Scientist: The target is the bacterial hydrogenase maturation factor HypC: MCLAIPGKIVEFEEKNGIRIGKVDFGGVTRQVFLDFVPEARVDDFVLVHVGFAISRLDEAEAERTYRALESMGVLDEEPGGGPGPEPDPTR

The starting nanobody is: QVQLVESGGGLVQPGGSLRLSCVASGFSDYYSNDYVMGWFRQAPGKEREGLSRILIGDGDLTSYSDSVKGRFTISRDNAKNTVYLQMNSLKPEDTAVYYCARADEEDIPENPFAYWGQGTQVTVSS

This is the structural model for those sequences.
């Protein structure tokens, strides 16, 4: 099962032909390759699959995607925006 | 065992074209996982440079570095497990060993491409 998680770009750089960004997933940041979304800029939301951004999202799209993931019971943590969740530990 | 084999390199005059191929074998893609193929090059005395990448999945995504955008085109043929790099309007500064590489779905914070071919030489000279 493949999982794609929305996150917000907080900074990025391009080095040796590779775009790498720092993406915030509700307080947790990770390096993400941004090569496939050349239009994405700081403060944009992106959908991230296994370390690669695959599409740009507006805020409403990011919220809908996050809610869908929550309804499937697959999130360990949430981006900072909601009340503290009581997650279902089932996978 | 897994293997990537590049071909199609050679000697070409400035302004010419070459098409590189990368044939993949031994990879187990039975469960339809998405993966990324990329083309890189390294000229003598220079750092390895990423040129183009393709995310292979439901609807391919492509990316190009500024140095090759508009001149190079990445494409694939699923039936042949092959990825191509069409190189047009070649310049002497394109002279390098060209590598294909593959990244599978993993958390890869620093170097996502775990599989590399042996390389094919491209020389652009009048």
């Amino acid at each position: 099962m493949c999982l794609a998680i929305p996150g917000k770009i907080v900074e990025f750089e391009e080095k040796n032909g590779i775009r790498i960004g720092k993406v915030d997933f509700g307080g947790v940041t990770r390096q993400v390759f941004l090569d496939f979304v050349p239009e994405a800029r700081v403060d944009d939301f992106v959908l991230v699959h296994v370390g690669f951004a695959i599409s740009r999202l507006d805020e409403a799209e990011a919220e809908r995607t996050y809610r869908a993931l929550e309804s499937m019971g697959v999130l360990d943590e949430e981006p900072g925006g909601g009340p503290g969740p009581e997650p279902d530990p089932t996978r | 065992q897994v293997q990537l084999v590049e071909s199609g390199g050679g000697l070409v005059q400035p302004g010419g074209s070459l098409r590189l191929s990368c044939v993949a074998s031994g990879f187990s893609d039975y469960y339809s996982n998405d993966y990324v193929m990329g083309w890189f090059r390294q000229a003598p005395g220079k750092e390895r440079e990423g040129l183009s990448r393709i995310l292979i999945g439901d609807g391919d995504l492509t990316s190009y570095s500024d140095s090759v955008k508009g001149r190079f085109t990445i494409s694939r043929d699923n039936a042949k497990n092959t990825v191509y790099l069409q190189m047009n309007s070649l310049k002497p500064e394109d002279t390098a060993v060209y590598y294909c590489a593959r990244a599978d779905e993993e958390d890869i914070p620093e170097n996502p491409f775990a599989y590399w071919g042996q390389g094919t030489q491209v020389t652009v000279s009048s």

Every structure and binding outcome here is computed, and none is measured.

With residues numbered sequentially along each chain, what do the binder mutations L61F, E105L and E110V do together?

Colleague: They are expected to reduce affinity, so the start remains the working design. Binder L61, in CDR2, rests against target F36 and I54, while the two CDR3 glutamates have no stable partner. The variant cannot be placed reliably on the target, and no single mutation can be blamed.

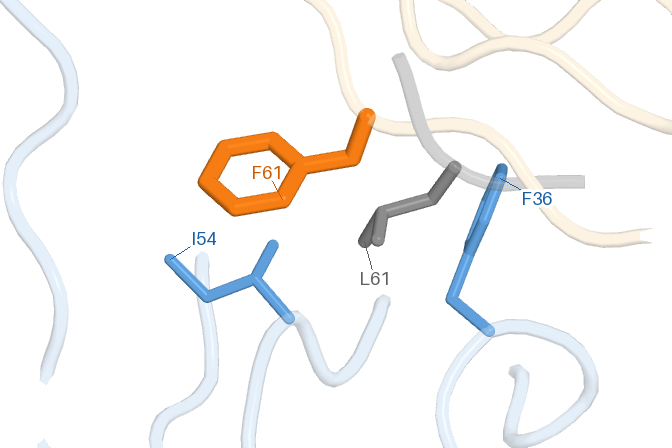
Binder L61F beside target F36 and I54, with the old side chain gray, the new one orange and target residues blue. Dashes in these pictures mark polar contacts in a single prediction; the text follows the consensus of the predictions, so the two can differ.

Scientist: What about D34T, E105A and P109N?

Colleague: That comes out ahead in the prediction and becomes the working design. In CDR1, T34 keeps the aspartate's contact with target H49 and adds V50. Binder A105 also meets V50, while N109 only grazes target Q31. The pose shifts, bringing binder V36 to target F33 and binder L55 to target F52, and moving binder P112 from target F33 to I20. Small, uncharged side chains may suit the nonpolar V50 better than acids, though the credit belongs to the set.

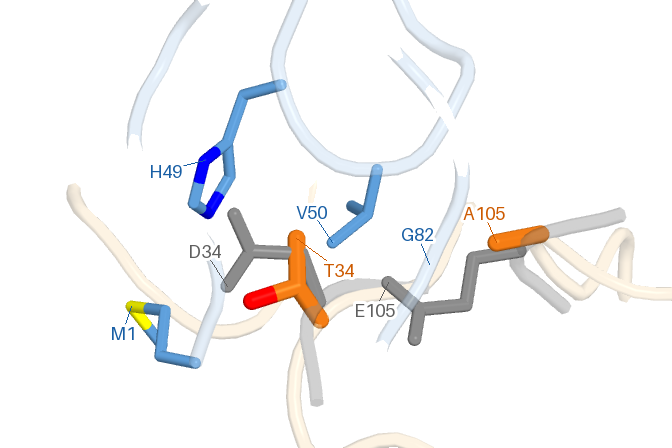
Binder D34T and E105A near target M1, H49, V50 and G82, with the old binder laid onto the new pose.

Scientist: And if that threonine becomes glutamate, T34E?

Colleague: The design ranks lower, so T34 stays. Glutamate keeps touching target H49 and hydrogen-bonds to it, but loses V50. Target F33 also trades its contact with binder V36 for one with I108. The new bond probably doesn't repay the lost nonpolar contact and the cost of taking a charge partly out of water.

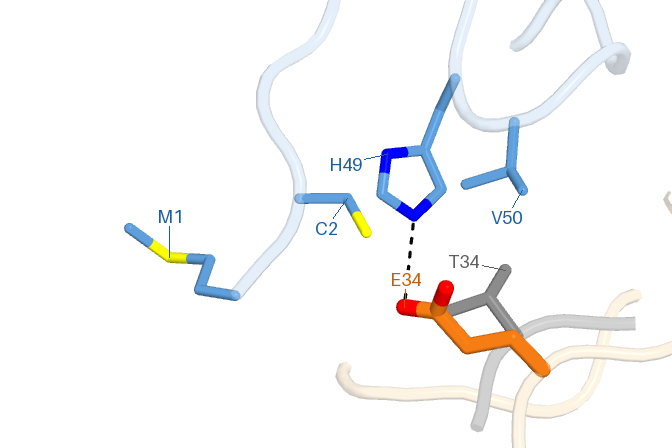
Binder T34E with target M1, C2, H49 and V50.

Scientist: How does the combination of Y31I, L61S and A105F fare?

Colleague: It scores far below the working design. Binder Y31 has no lasting contact to lose, but L61 covers target F36 and I54, and A105 sits against target V50. Serine may cover too little, or phenylalanine may crowd its site. With no dependable pose for the variant, both are guesses.

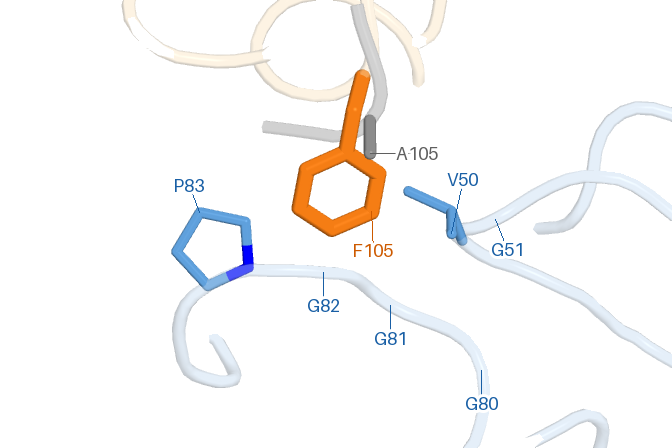
Binder A105F near target V50, G51 and the stretch from G80 to P83.

Scientist: What happens with Y30D, Y31D and A105I?

Colleague: Binding is predicted to diminish sharply, and the variant's placement is uncertain. Neither CDR1 tyrosine consistently touches the target, whereas binder A105 meets target V50. A branched side chain might fit poorly there, or the added negative charges might disturb CDR1. This design cannot separate the two.

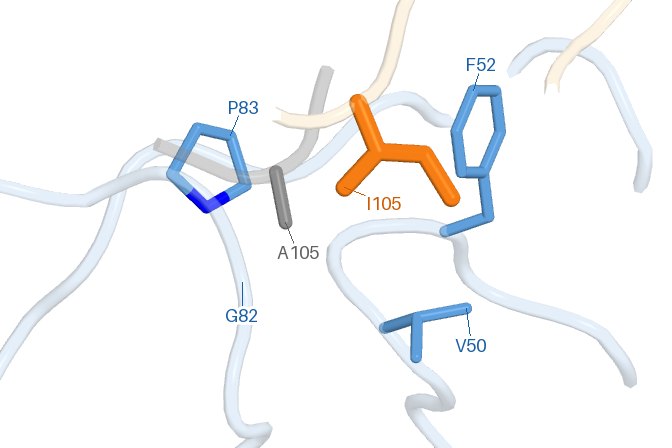
Binder A105I with target V50, F52, G82 and P83.

Scientist: Suppose the mutations are T34H, V36F and R53Y.

Colleague: That falls far behind in the prediction, with no trustworthy pose. Binder T34 touches target H49 and V50, and binder V36 meets target F33, F36 and F52. In CDR2, R53 lies against target F33 and F36, forms a salt bridge with D35 and hydrogen-bonds to the G17 backbone. Tyrosine cannot supply that positive charge, but the other new rings could also contribute.

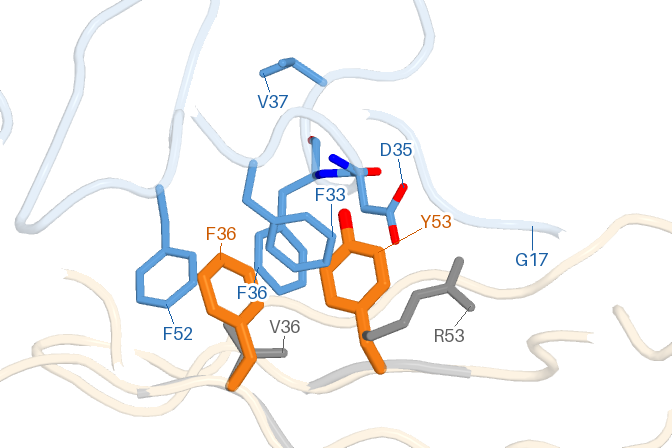
Binder R53Y and V36F near target G17, F33, D35, F36 and F52, with the variant laid onto the earlier pose.

Scientist: What does A103W do alone?

Colleague: It ranks below the working design. This CDR3 position only brushes target F52, whether it holds alanine or tryptophan. The large ring gains no new partner, but the contacts don't explain the decline.

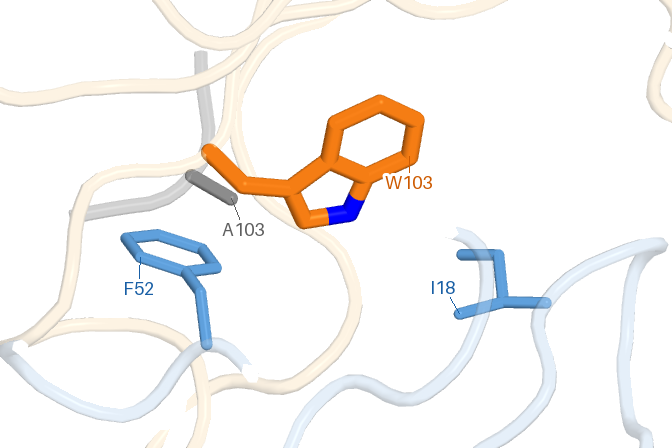
Binder A103W with target I18 and F52.

Scientist: And L55I, in CDR2?

Colleague: It is expected to reduce affinity greatly. Binder L55 lies against target F36 and F52, and with isoleucine no reliable complex emerges. The two side chains are equally large and similarly hydrophobic, so shape is the likely issue. Isoleucine branches nearer the backbone, which may spoil the fit against those rings or alter the loop.

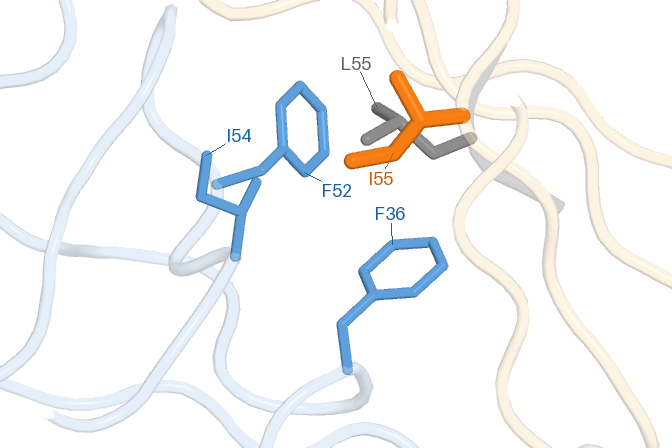
Binder L55I beside target F36, F52 and I54.

Scientist: How about V36A, in CDR1?

Colleague: That is predicted to boost binding, and it joins the working design. Alanine keeps the contacts with target F36 and F52 but gives up F33, which now meets binder A103 and I108. Framework residue F40 also reaches target G17. The smaller side chain may leave room for CDR3 to settle against the F33 ring.

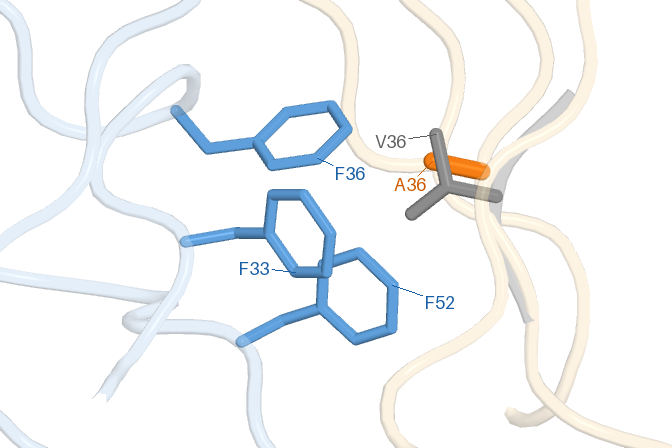
Binder V36A among target F33, F36 and F52.

Scientist: What comes of T34G on that background?

Colleague: It ranks far lower, so threonine is kept. Binder T34 rests on target V50 at this stage, while glycine only skims target F52. The contact between binder F40 and target G17 goes too. Removing the side chain probably leaves V50 less covered and may make CDR1 more flexible.

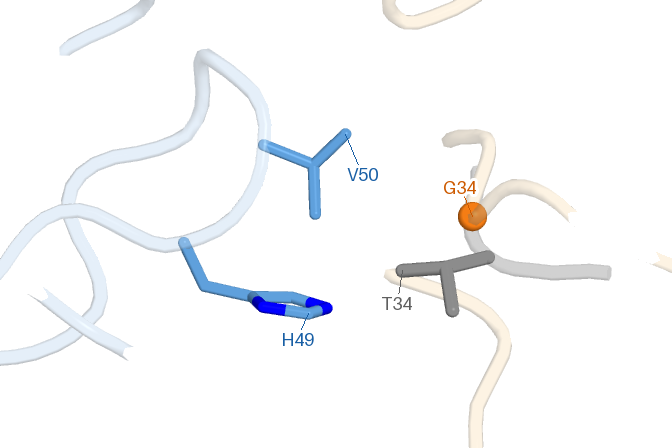
Binder T34G with target H49 and V50.

Scientist: What about D58Y, in CDR2?

Colleague: It scores above the working design and is carried forward. The aspartate hardly reaches target M1, whereas tyrosine lies against target H49 and I54. Binder F40 loses its contact with target G17, but a broad ring covering a histidine and a nonpolar side chain seems to be worth more.

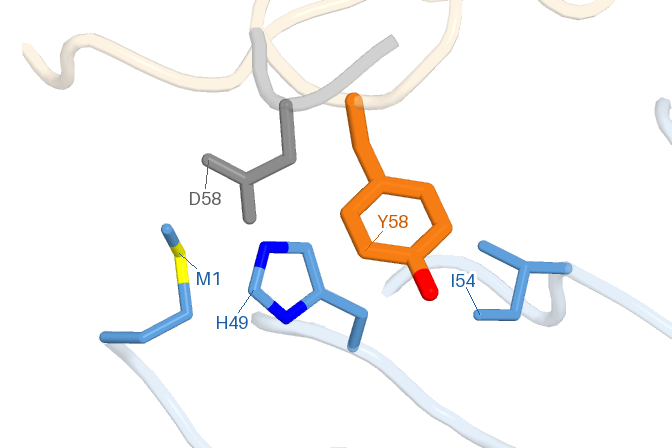
Binder D58Y near target M1, H49 and I54.

Scientist: And arginine at the same position, Y58R?

Colleague: Arginine comes out behind in the prediction, so Y58 stays. Both residues touch target H49 and I54, so the partners alone don't account for the difference. A rigid, neutral ring may suit that surface better than a flexible, charged chain, which also fits tyrosine's advantage over aspartate.

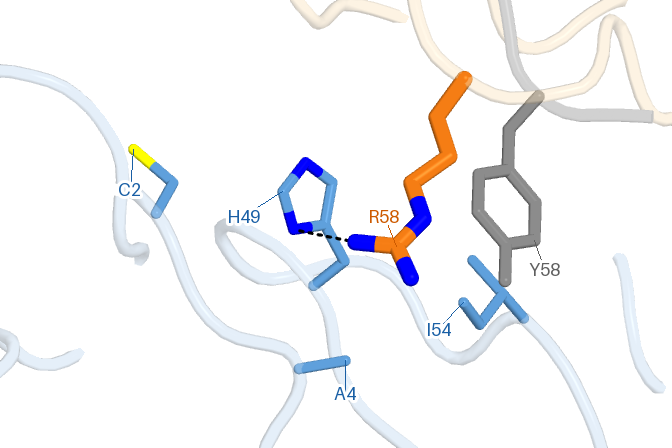
Binder Y58R with target C2, A4, H49 and I54.

Scientist: How does L61E compare?

Colleague: It is predicted to diminish binding substantially. Leucine contacts target F36 and I54, while glutamate loses I54 and only grazes F36. This mutation isolates binder position 61, and it suggests that a carboxylate is a poor substitute for hydrocarbon against this hydrophobic patch.

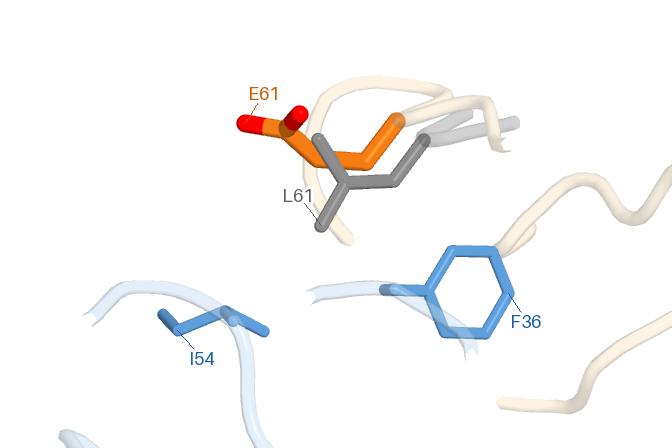
Binder L61E beside target F36 and I54.

Scientist: What does A114P do in CDR3?

Colleague: It ranks about level, and the working design keeps alanine. Neither residue has a persistent target contact. Elsewhere, binder E47 gains a hydrogen bond to target N16, and binder S63 and A105 touch target D35 and F33, respectively. Those additions bring no clear predicted benefit.

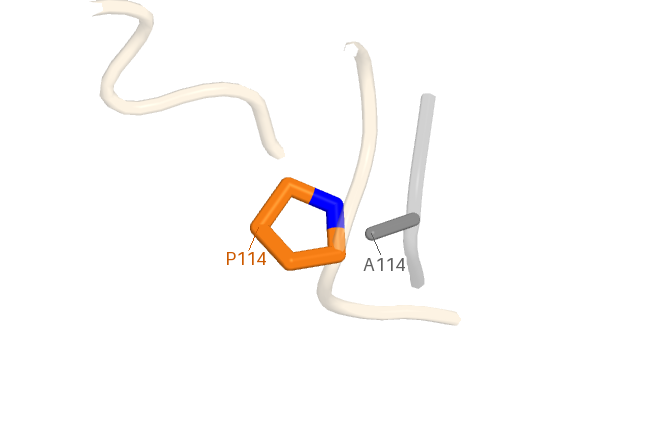
Binder A114P, with no target residue close enough to be drawn.

Scientist: Back in CDR1, what about A36F?

Colleague: That design scores far below the working one. Phenylalanine keeps alanine's contacts with target F36 and F52 and adds F33 and D35. Binder F40 also reaches target G17, and binder N109 hydrogen-bonds to target Q31. These gains don't explain the drop. Since alanine also outranks valine here, I infer that space is tight and a ring strains the fit.

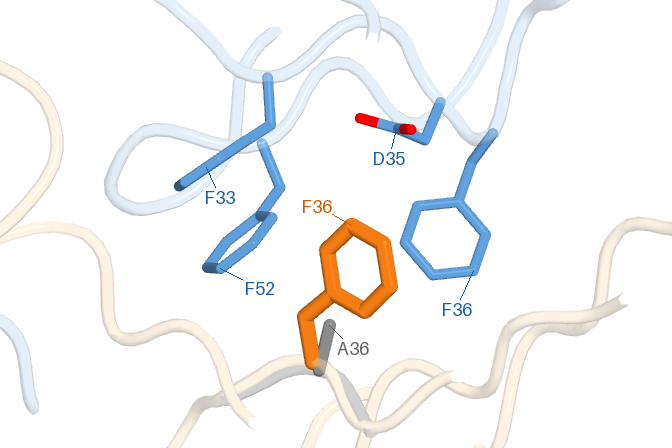
Binder A36F among target F33, D35, F36 and F52, with the old binder laid onto the new pose.

Scientist: And L61M, A103D and I108V together?

Colleague: They are expected to reduce affinity markedly. Binder M61 retains leucine's partners, target F36 and I54, and D103 touches target F33 as alanine does. Binder I108 spans target I20, Q31, V32 and F33, but valine keeps only F33, with binder N109 picking up Q31. The reduced coverage and a charge against the F33 ring are plausible costs, though neither is isolated.

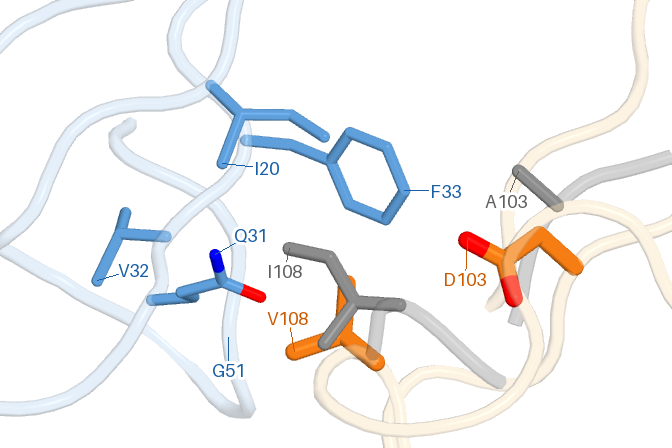
Binder I108V and A103D with target I20, Q31, V32, F33 and G51.

Scientist: What is the result for binder mutations A36G, I54P and L61F?

Colleague: The design ranks far lower, and its pose is unresolved. In the working design, binder A36 meets target F36 and F52, binder I54 just brushes target F36, and binder L61 covers target F36 and I54. Glycine removes a contacting methyl group, proline constrains the backbone, and phenylalanine adds bulk. Any of these could matter.

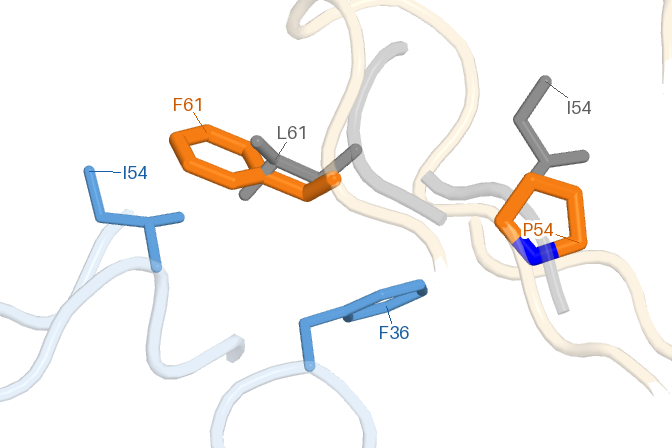
Binder L61F and I54P near target F36 and I54, with the variant laid onto the earlier pose.

Scientist: Which design is best overall?

Colleague: The one carrying D34T, V36A, D58Y, E105A and P109N. It ranks far above the start, with moderate confidence in its predicted interface. Its sequence is: QVQLVESGGGLVQPGGSLRLSCVASGFSDYYSNTYAMGWFRQAPGKEREGLSRILIGYGDLTSYSDSVKGRFTISRDNAKNTVYLQMNSLKPEDTAVYYCARADAEDINENPFAYWGQGTQVTVSS

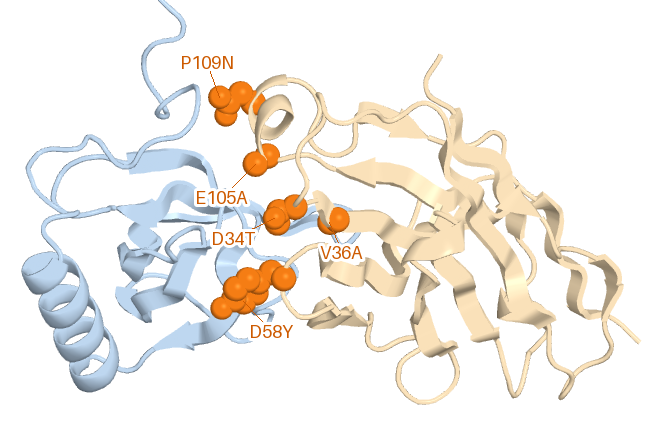
The whole final complex, with the target pale blue, the binder pale orange and the side chains that differ from the start as orange spheres.

Scientist: So what does this target want from a binder?

Colleague: The predictions favor closely fitted, uncharged side chains over target F33, F36, V50, F52 and I54. On the binder, that means threonine at 34, a small alanine at 36, leucines at 55 and 61, and tyrosine at 58 against target H49 and I54. In CDR3, A103, I108 and P112 cover target F33, with the latter two reaching I20, while binder F40 and F113 meet target I18.

The modelled polar anchors are binder R53, pairing with target D35 and the G17 backbone, and binder S63 and G50, bonding to the backbones of target D35 and N16. None of these anchors is tested alone.

The predictions argue against large rings at binder positions 36 and 103, glycine or glutamate at 34, isoleucine at 55, charge at 58 and glutamate at 61. Bulky hydrophobic residues at 105 are suspect too, though only from combined mutations. Overall, they favor a side chain whose size and shape match its site over one that simply touches more of the target.